Engineer: The target is a DUF982 domain-containing protein from Phyllobacteriaceae, possibly just one domain of it: MGARSFPPLWITFPGATPRRVDNAFEALECLNDDWPKRDSSWRHAFQACRDALDGFIPAMAARRAFVTALQVVDAEITDEPRQRVPVDVEPRTSATRE

The starting binder is an antibody Fv: VH: QVQLQESGPGLVAPSQSLSITCTVSGFELEKSAINWVRQPPGKGLEWLGMIMVFDLEQYNSALKSRLSISKDNSKSQVFLKMNSLHTDDTARYYCARGGKFSLAYWGQGTTLTVSS VL: DIVLTQSPASLSASVGETVTITCRASGNIYNRLAWYQQKQGKSPQLLVYSASYRADGVPSRFSGSGSGTQYSLKINSLQPEDFGSYYCQHTQSEQRTFGGGTKLEIK

Backbone model:
């Protein structure tokens, strides 16, 4: 749904593989499944994403809360992915182009 | 060790309601996402819906009007309710734990037959 | 809603052969694709997530690839235990849809 969608984020938690998130529901799945600590920033982001999913706030407001919570947990964030490096490795993020 | 186990009535008449229970262990249900998937005999897999923290629910849009998912964290149980059963609802019903945009842990499933 | 079309619907192959199963999406799913193996009478098991990452414990002979609307699961050097059905699943947005499945029979 367009109202729940926002400009994509490519996120990588420490020691994990990269993931693309472009809407409030996918953000809620990350908050639920992948978060290292459920502190106040997590709770605020979860609530904002849920409110956006329900149509109570703009998706961009949820995106901003989500980015803030990601920064608190030291997740790597980019607006566009690096290209994947052609190297066979254990689960890790590696996408590079000049 | 992560485990999920489904239990249900086995046989139900058309137009009645279904309630299937997923009992989990080896992880905190309160902090997890649980999905329901069914498989009619000889056919493929169909996602039904999910429930996550704070009882946030999402359903297969084609079935949403007949489905309800709920949970009891203190009993480590998740419940699937489906109303207005048809013979086409005959299937094996699975619960599975979500994560990484995928379903890594599955129960063994329970068979529901909808027949007069 | 995004529809996944798997092909082939069935195939037969010998132990030691390499096979490829494909999954086409009706719209871009941005690598949000998982592959599952289901052996006869058993629950599905996750093989690949995010199009190309093997789940824990999955042998390296399984590999996923693709992007956009075209995805593949490749099985190198088939083993007797690889027969069964294979399903792709997209997780784009708020819906989760499975492909129709591919039945792999080993001679």

Where does it sit?

Analyst: Against a helical face running from F25 to L53, with the neighboring R19 to V21 strand and nearby loops. Binder residues carry HC or LC, for heavy or light chain, and are numbered sequentially along each; unprefixed residues are the target's. All structures and outcomes here are computed, not measured.

Engineer: Which direction does binding move with HC M52→Q and HC K100→H?

Analyst: Sharply downward, by prediction. HC M52, in CDR-H2, lies against F25, L28, E29, N32 and F46, while HC K100, in CDR-H3, only grazes R19, D33 and D34. The candidate has no reliable pose. Polar glutamine may suit that partly greasy patch poorly, though either mutation could be responsible.

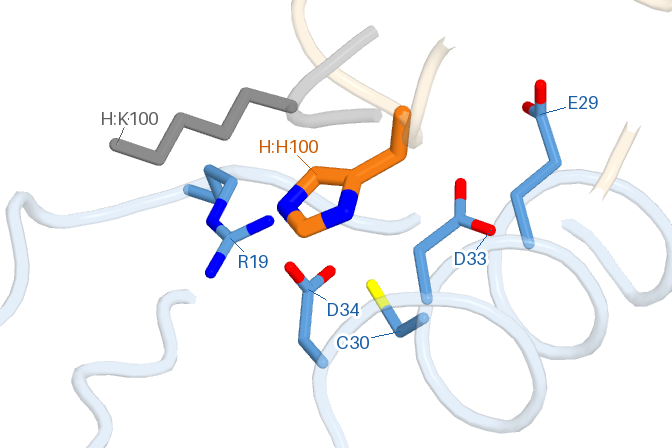
HC K100→H overlaid on the earlier pose near R19, D33 and D34, with the old side chain gray, the new one orange and target residues blue. In every panel, a dashed line is a polar contact in that particular model; some don't hold up in repeat predictions, and the text doesn't count them.

Engineer: Do HC K31→T and HC V53→L reduce affinity?

Analyst: No, predicted affinity seems steady, and the starting design remains the current lead. HC T31, in CDR-H1, keeps lysine's packing and backbone hydrogen bond with R38. HC L53, in CDR-H2, keeps valine's backbone bond to N32 and packing on W42 and F46. The pose shifts, adding backbone bonds to D33 but losing other packing on F46, perhaps an even trade.

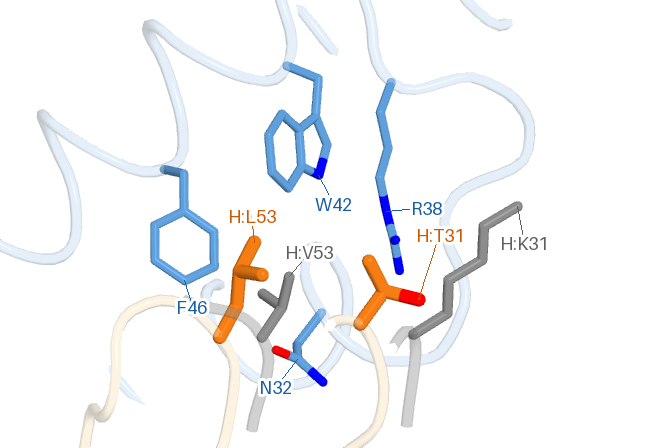
HC V53→L and HC K31→T with N32, R38, W42 and F46.

Engineer: Suppose someone swaps in LC Y30→A, LC S93→D and LC E94→W. Is that an upgrade?

Analyst: No, a large predicted downgrade. Originally LC Y30, in CDR-L1, rests on R20. In CDR-L3, LC S93 makes a backbone bond to E26, and LC E94 pairs with R4 and touches F25. No dependable pose emerges. Losing a ring, putting an acid near E26 or adding bulk could each hurt.

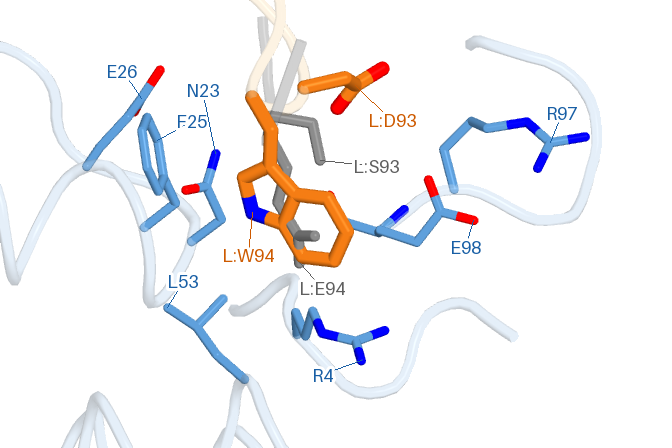
LC E94→W and LC S93→D with R4, F25 and E26.

Engineer: Which way does binding go with HC E30→Y, LC R32→L and LC S52→R?

Analyst: Far downward in the model, which cannot place this candidate confidently. HC E30 in CDR-H1 and LC S52 in CDR-L2 have no steady contacts to lose. LC R32, in CDR-L1, forms a salt bridge with E26 that leucine cannot, making that mutation the likeliest suspect.

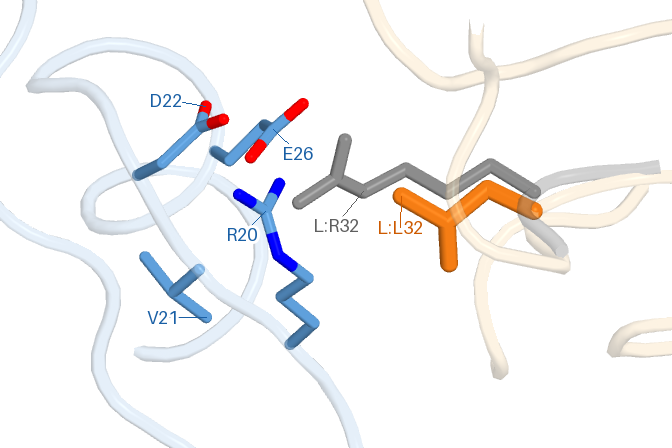
LC R32→L overlaid on the earlier pose near R20, D22 and E26.

Engineer: Do HC Q58→F and LC T91→S reduce affinity?

Analyst: No, predicted affinity increases greatly, and this becomes the current lead. In CDR-H2, HC Q58 touches only F25, whereas phenylalanine also reaches L53. LC position 91, in CDR-L3, stays at the fringe. HC G99 gains a backbone bond to D33, while HC F54 loses one to R50. A ring on a hydrophobic patch plausibly explains the gain, although the mutations arrive together.

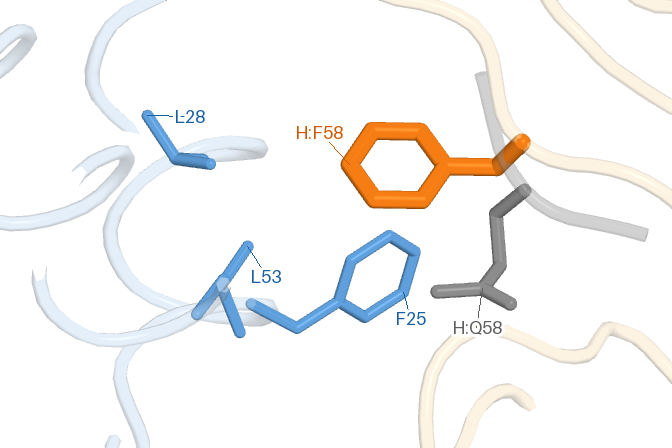
HC Q58→F with F25, L28 and L53.

Engineer: Would HC F58→Y, HC Y105→E and LC R32→Y be an upgrade?

Analyst: No, a severe computed downgrade, with no trustworthy pose. Tyrosine at LC 32 gives up the charge that pairs with D22 and E26, and at HC 58 it brings a hydroxyl toward F25 and L53. HC Y105, in CDR-H3, has no steady contact, so any effect there is probably indirect.

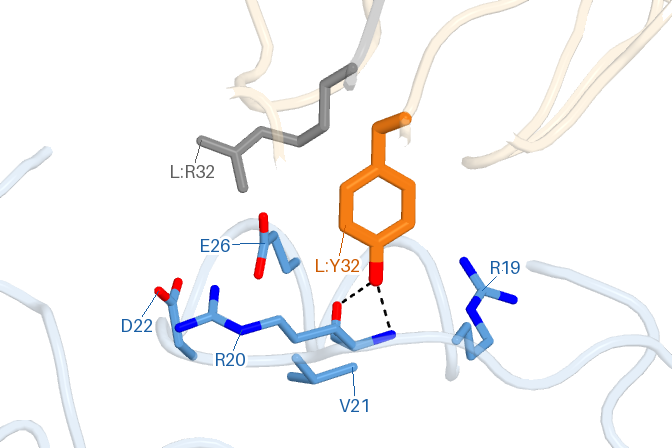
LC R32→Y with R20, D22 and E26.

Engineer: Where does binding head with LC Y30→T, LC Y49→S and LC Y53→H?

Analyst: Steeply downward, the model says. LC T30 only brushes R20, where tyrosine packs. Framework LC Y49 and CDR-L2's LC Y53 both reach T17, the former lightly, and their replacements do not. CDR-H3 also loses its backbone bonds to D33 and D34. The broad rings may jointly brace this edge of the interface.

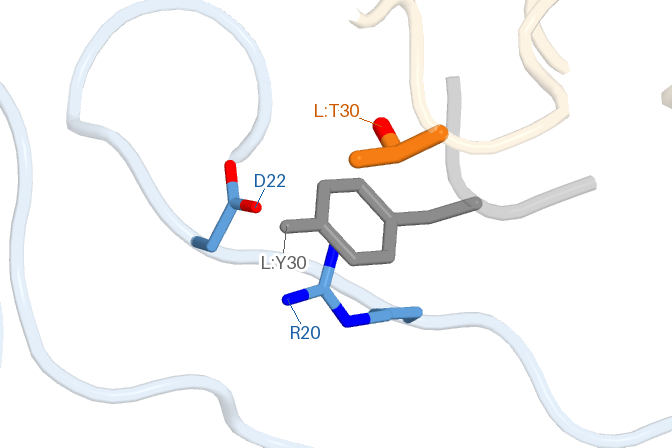
LC Y30→T with R20 and D22.

Engineer: Do HC F54→L and LC R32→E reduce affinity?

Analyst: Yes, modelled affinity falls a long way. HC L54, in CDR-H2, still meets W42 and F46, as phenylalanine does. But LC E32 trades salt bridges with D22 and E26 for a negative charge close to E26 and E29, and the backbone bonds to D33 and D34 disappear. Repulsion is the more natural explanation.

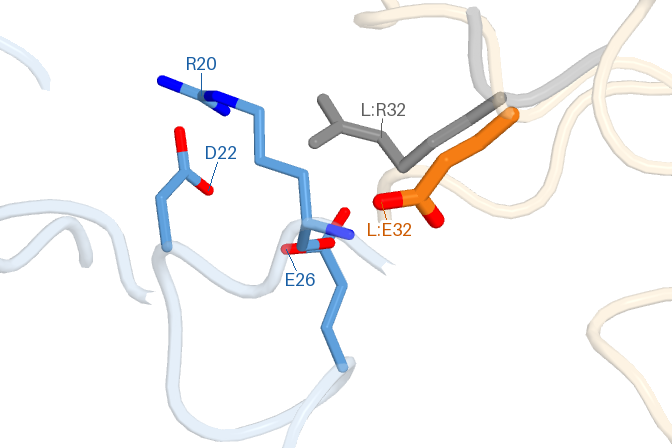
LC R32→E with R20, D22 and E26.

Engineer: Suppose HC E30→S and HC F101→Y go in. An upgrade?

Analyst: No, a major downgrade in the prediction. HC position 30 skims R38 either way. HC F101, in CDR-H3, nestles against R19, E26, E29 and C30. Tyrosine keeps R19 and bonds to the R20 backbone but leaves the helix residues, suggesting that its hydroxyl displaces the ring.

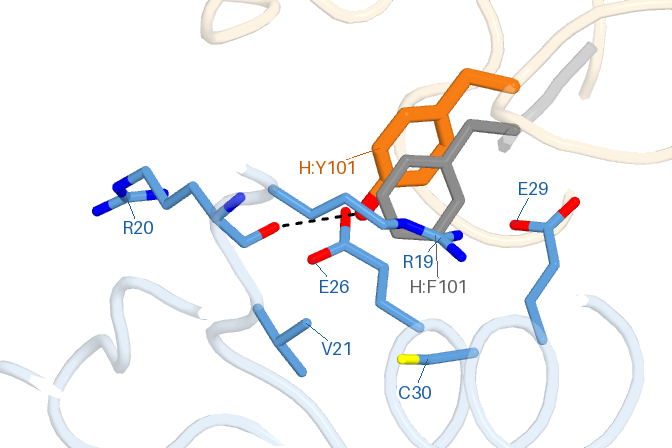
HC F101→Y with R19, R20, E26, E29 and C30.

Engineer: Which direction does binding take with HC M52→T and LC D56→H?

Analyst: Strongly downward, as computed, and the pose becomes uncertain. LC D56, in CDR-L2, has no lasting contact, whereas HC M52 covers L28, E29 and N32. Threonine is short and glutamine polar, so both losses fit a need for a long nonpolar side chain, though neither is isolated.

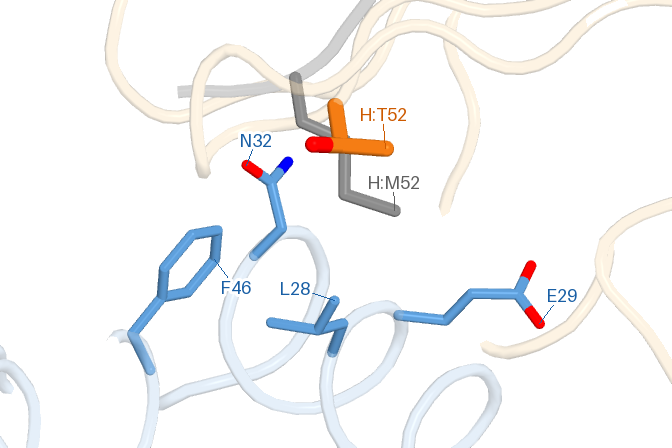
HC M52→T overlaid on the earlier pose near L28, E29, N32 and F46.

Engineer: Do HC S32→G, HC A33→V and LC E94→L reduce affinity?

Analyst: Yes, predicted affinity drops heavily. In CDR-H1, HC position 32 still just grazes N32, while HC V33 presses on it more than alanine does. LC L94 keeps F25 and adds G2 and A3, but loses the R4 salt bridge. The pose moves, shedding contacts with E29, W42 and D34, so the added packing may come at the expense of fit.

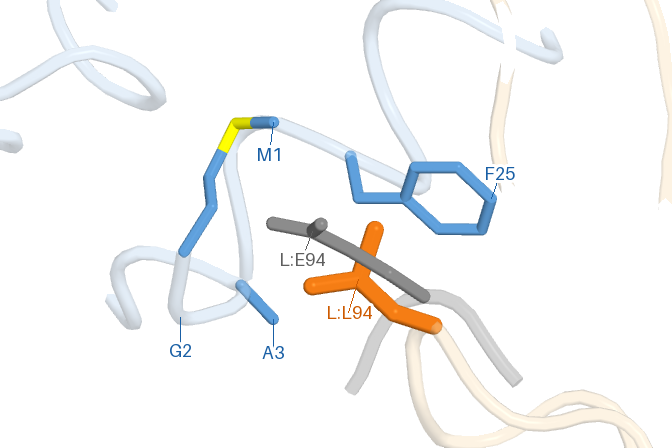
LC E94→L, with the old binder overlaid on the new pose, near G2, A3 and F25.

Engineer: Would HC K100→Q be an upgrade?

Analyst: Yes, a predicted upgrade, and it becomes the current lead. Glutamine keeps lysine's backbone bond to D34, and LC Y49 now packs on T17. Removing a positive charge near R19 might help, but the contacts do not clearly explain the gain.

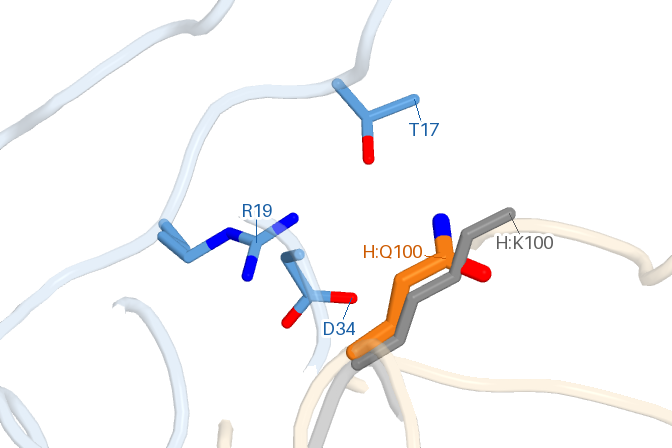
HC K100→Q with T17, R19 and D34.

Engineer: Which way does binding move with HC F101→Y alone?

Analyst: Far downward, by prediction. Tyrosine hydrogen-bonds to R19 but again abandons E26, E29 and C30. HC M52 loses L28 and E29, and HC Q100 loses its bond to D34. This time the mutation is isolated, and the site apparently cannot fit the hydroxyl without disturbing its neighbors.

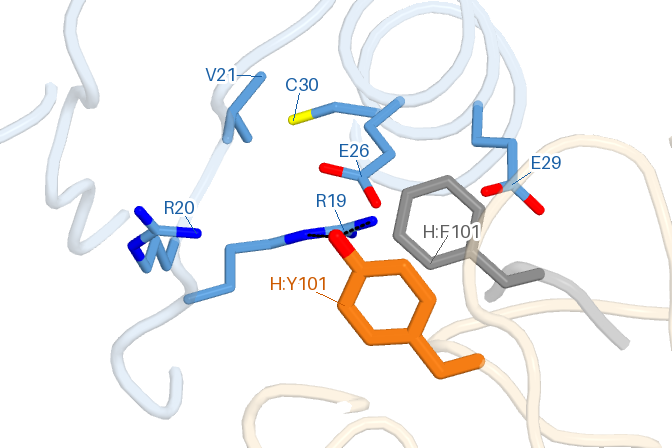
HC F101→Y with R19, R20, E26, E29 and C30.

Engineer: Do HC F58→M and LC Y30→S reduce affinity?

Analyst: Yes, computed affinity decreases markedly. Methionine retains F25 but misses L53. Serine still touches R20 and adds a hydrogen bond, yet the pose shifts. Both mutations remove a flat ring, and either may account for the loss.

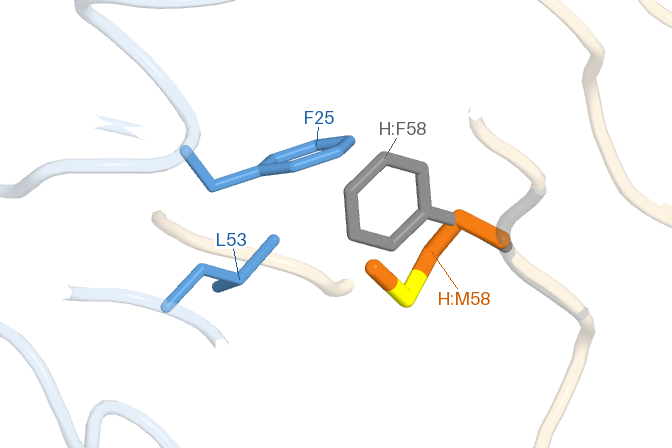
HC F58→M, with the old binder overlaid on the new pose, near F25 and L53.

Engineer: Suppose someone tries HC M50→R and HC G98→Q. Is that an upgrade?

Analyst: No, a big modelled downgrade, without a credible pose. HC M50, in CDR-H2, leans on F25, and HC G98, in CDR-H3, lies at the edge of D33. A charge on the hydrophobic patch could be costly, as could a side chain where glycine has none.

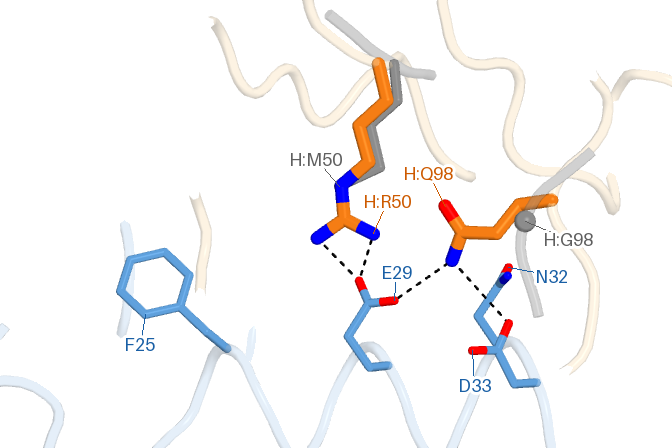
HC G98→Q and HC M50→R with F25, E29, N32 and D33.

Engineer: Where does binding go with HC G98→D, LC R32→K and LC Y53→R?

Analyst: Sharply downward in the model. LC K32 preserves the E26 salt bridge, and LC R53 still packs on T17. HC D98, however, puts an acid near E29, while HC M52 loses L28 and E29 and the D34 bond goes. Repulsion or crowding at HC 98 seems the likeliest cause.

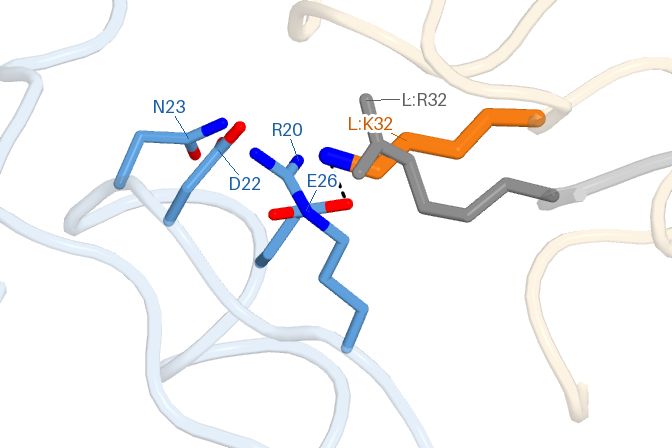
LC R32→K with R20, D22 and E26.

Engineer: Do HC V53→S, LC N31→S and LC Q92→K reduce affinity?

Analyst: No, predicted affinity increases, making this the current lead. HC S53 gives up valine's packing on W42 but keeps F46 and the N32 backbone bond, and its hydroxyl bonds to N32 and R38. In CDR-L3, LC K92 forms salt bridges with D22 and E26 where glutamine has no steady contact, despite sitting near positive R20. LC position 31, in CDR-L1, stays out of contact. The new polar pairings probably help, but the credit cannot be divided.

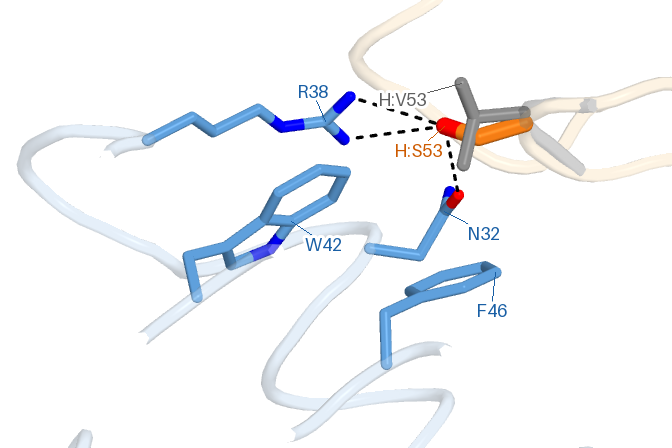
HC V53→S with N32, R38, W42 and F46.

Engineer: Which design is best overall?

Analyst: That one, with a confident modelled interface and far better predicted binding than the start. It carries HC V53→S, HC Q58→F, HC K100→Q, LC N31→S, LC T91→S and LC Q92→K: VH: QVQLQESGPGLVAPSQSLSITCTVSGFELEKSAINWVRQPPGKGLEWLGMIMSFDLEFYNSALKSRLSISKDNSKSQVFLKMNSLHTDDTARYYCARGGQFSLAYWGQGTTLTVSS VL: DIVLTQSPASLSASVGETVTITCRASGNIYSRLAWYQQKQGKSPQLLVYSASYRADGVPSRFSGSGSGTQYSLKINSLQPEDFGSYYCQHSKSEQRTFGGGTKLEIK

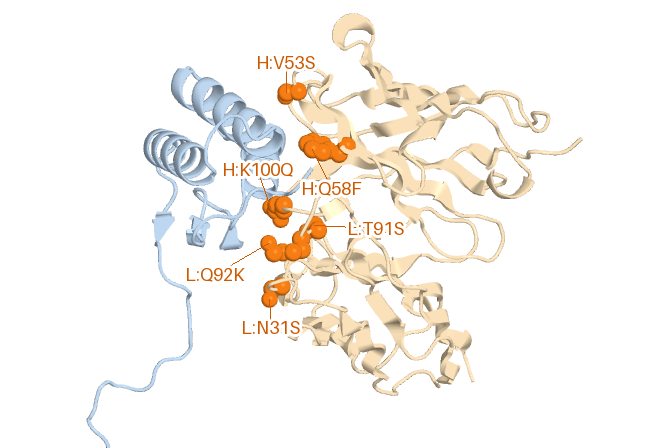
The final complex, with the target pale blue, the binder pale orange and side chains that differ from the start as orange spheres.

Engineer: So what does this target want from a binder?

Analyst: The predictions favor nonpolar CDR-H2 side chains over F25, L28, W42, F46 and L53: methionine at HC 50 and 52, phenylalanine at HC 54 and 58, and leucine at HC 56. HC F101 fills the space between R19 and the helix, and neutral HC Q100 beats lysine while keeping the backbone bond to D34. The acidic D22, E26 and E29 suit positive partners, LC R32, LC K92 and LC R96. Small polar HC S53 fits N32 and R38, and tyrosines at LC 30, 49 and 53 cover R20 and T17.

The clearest thing to avoid is a hydroxyl on HC F101. On the weaker evidence of combined mutations, the predictions also disfavor acids facing E26 or E29, short or polar replacements for HC M52, side chains at HC G98, and loss of the LC tyrosines.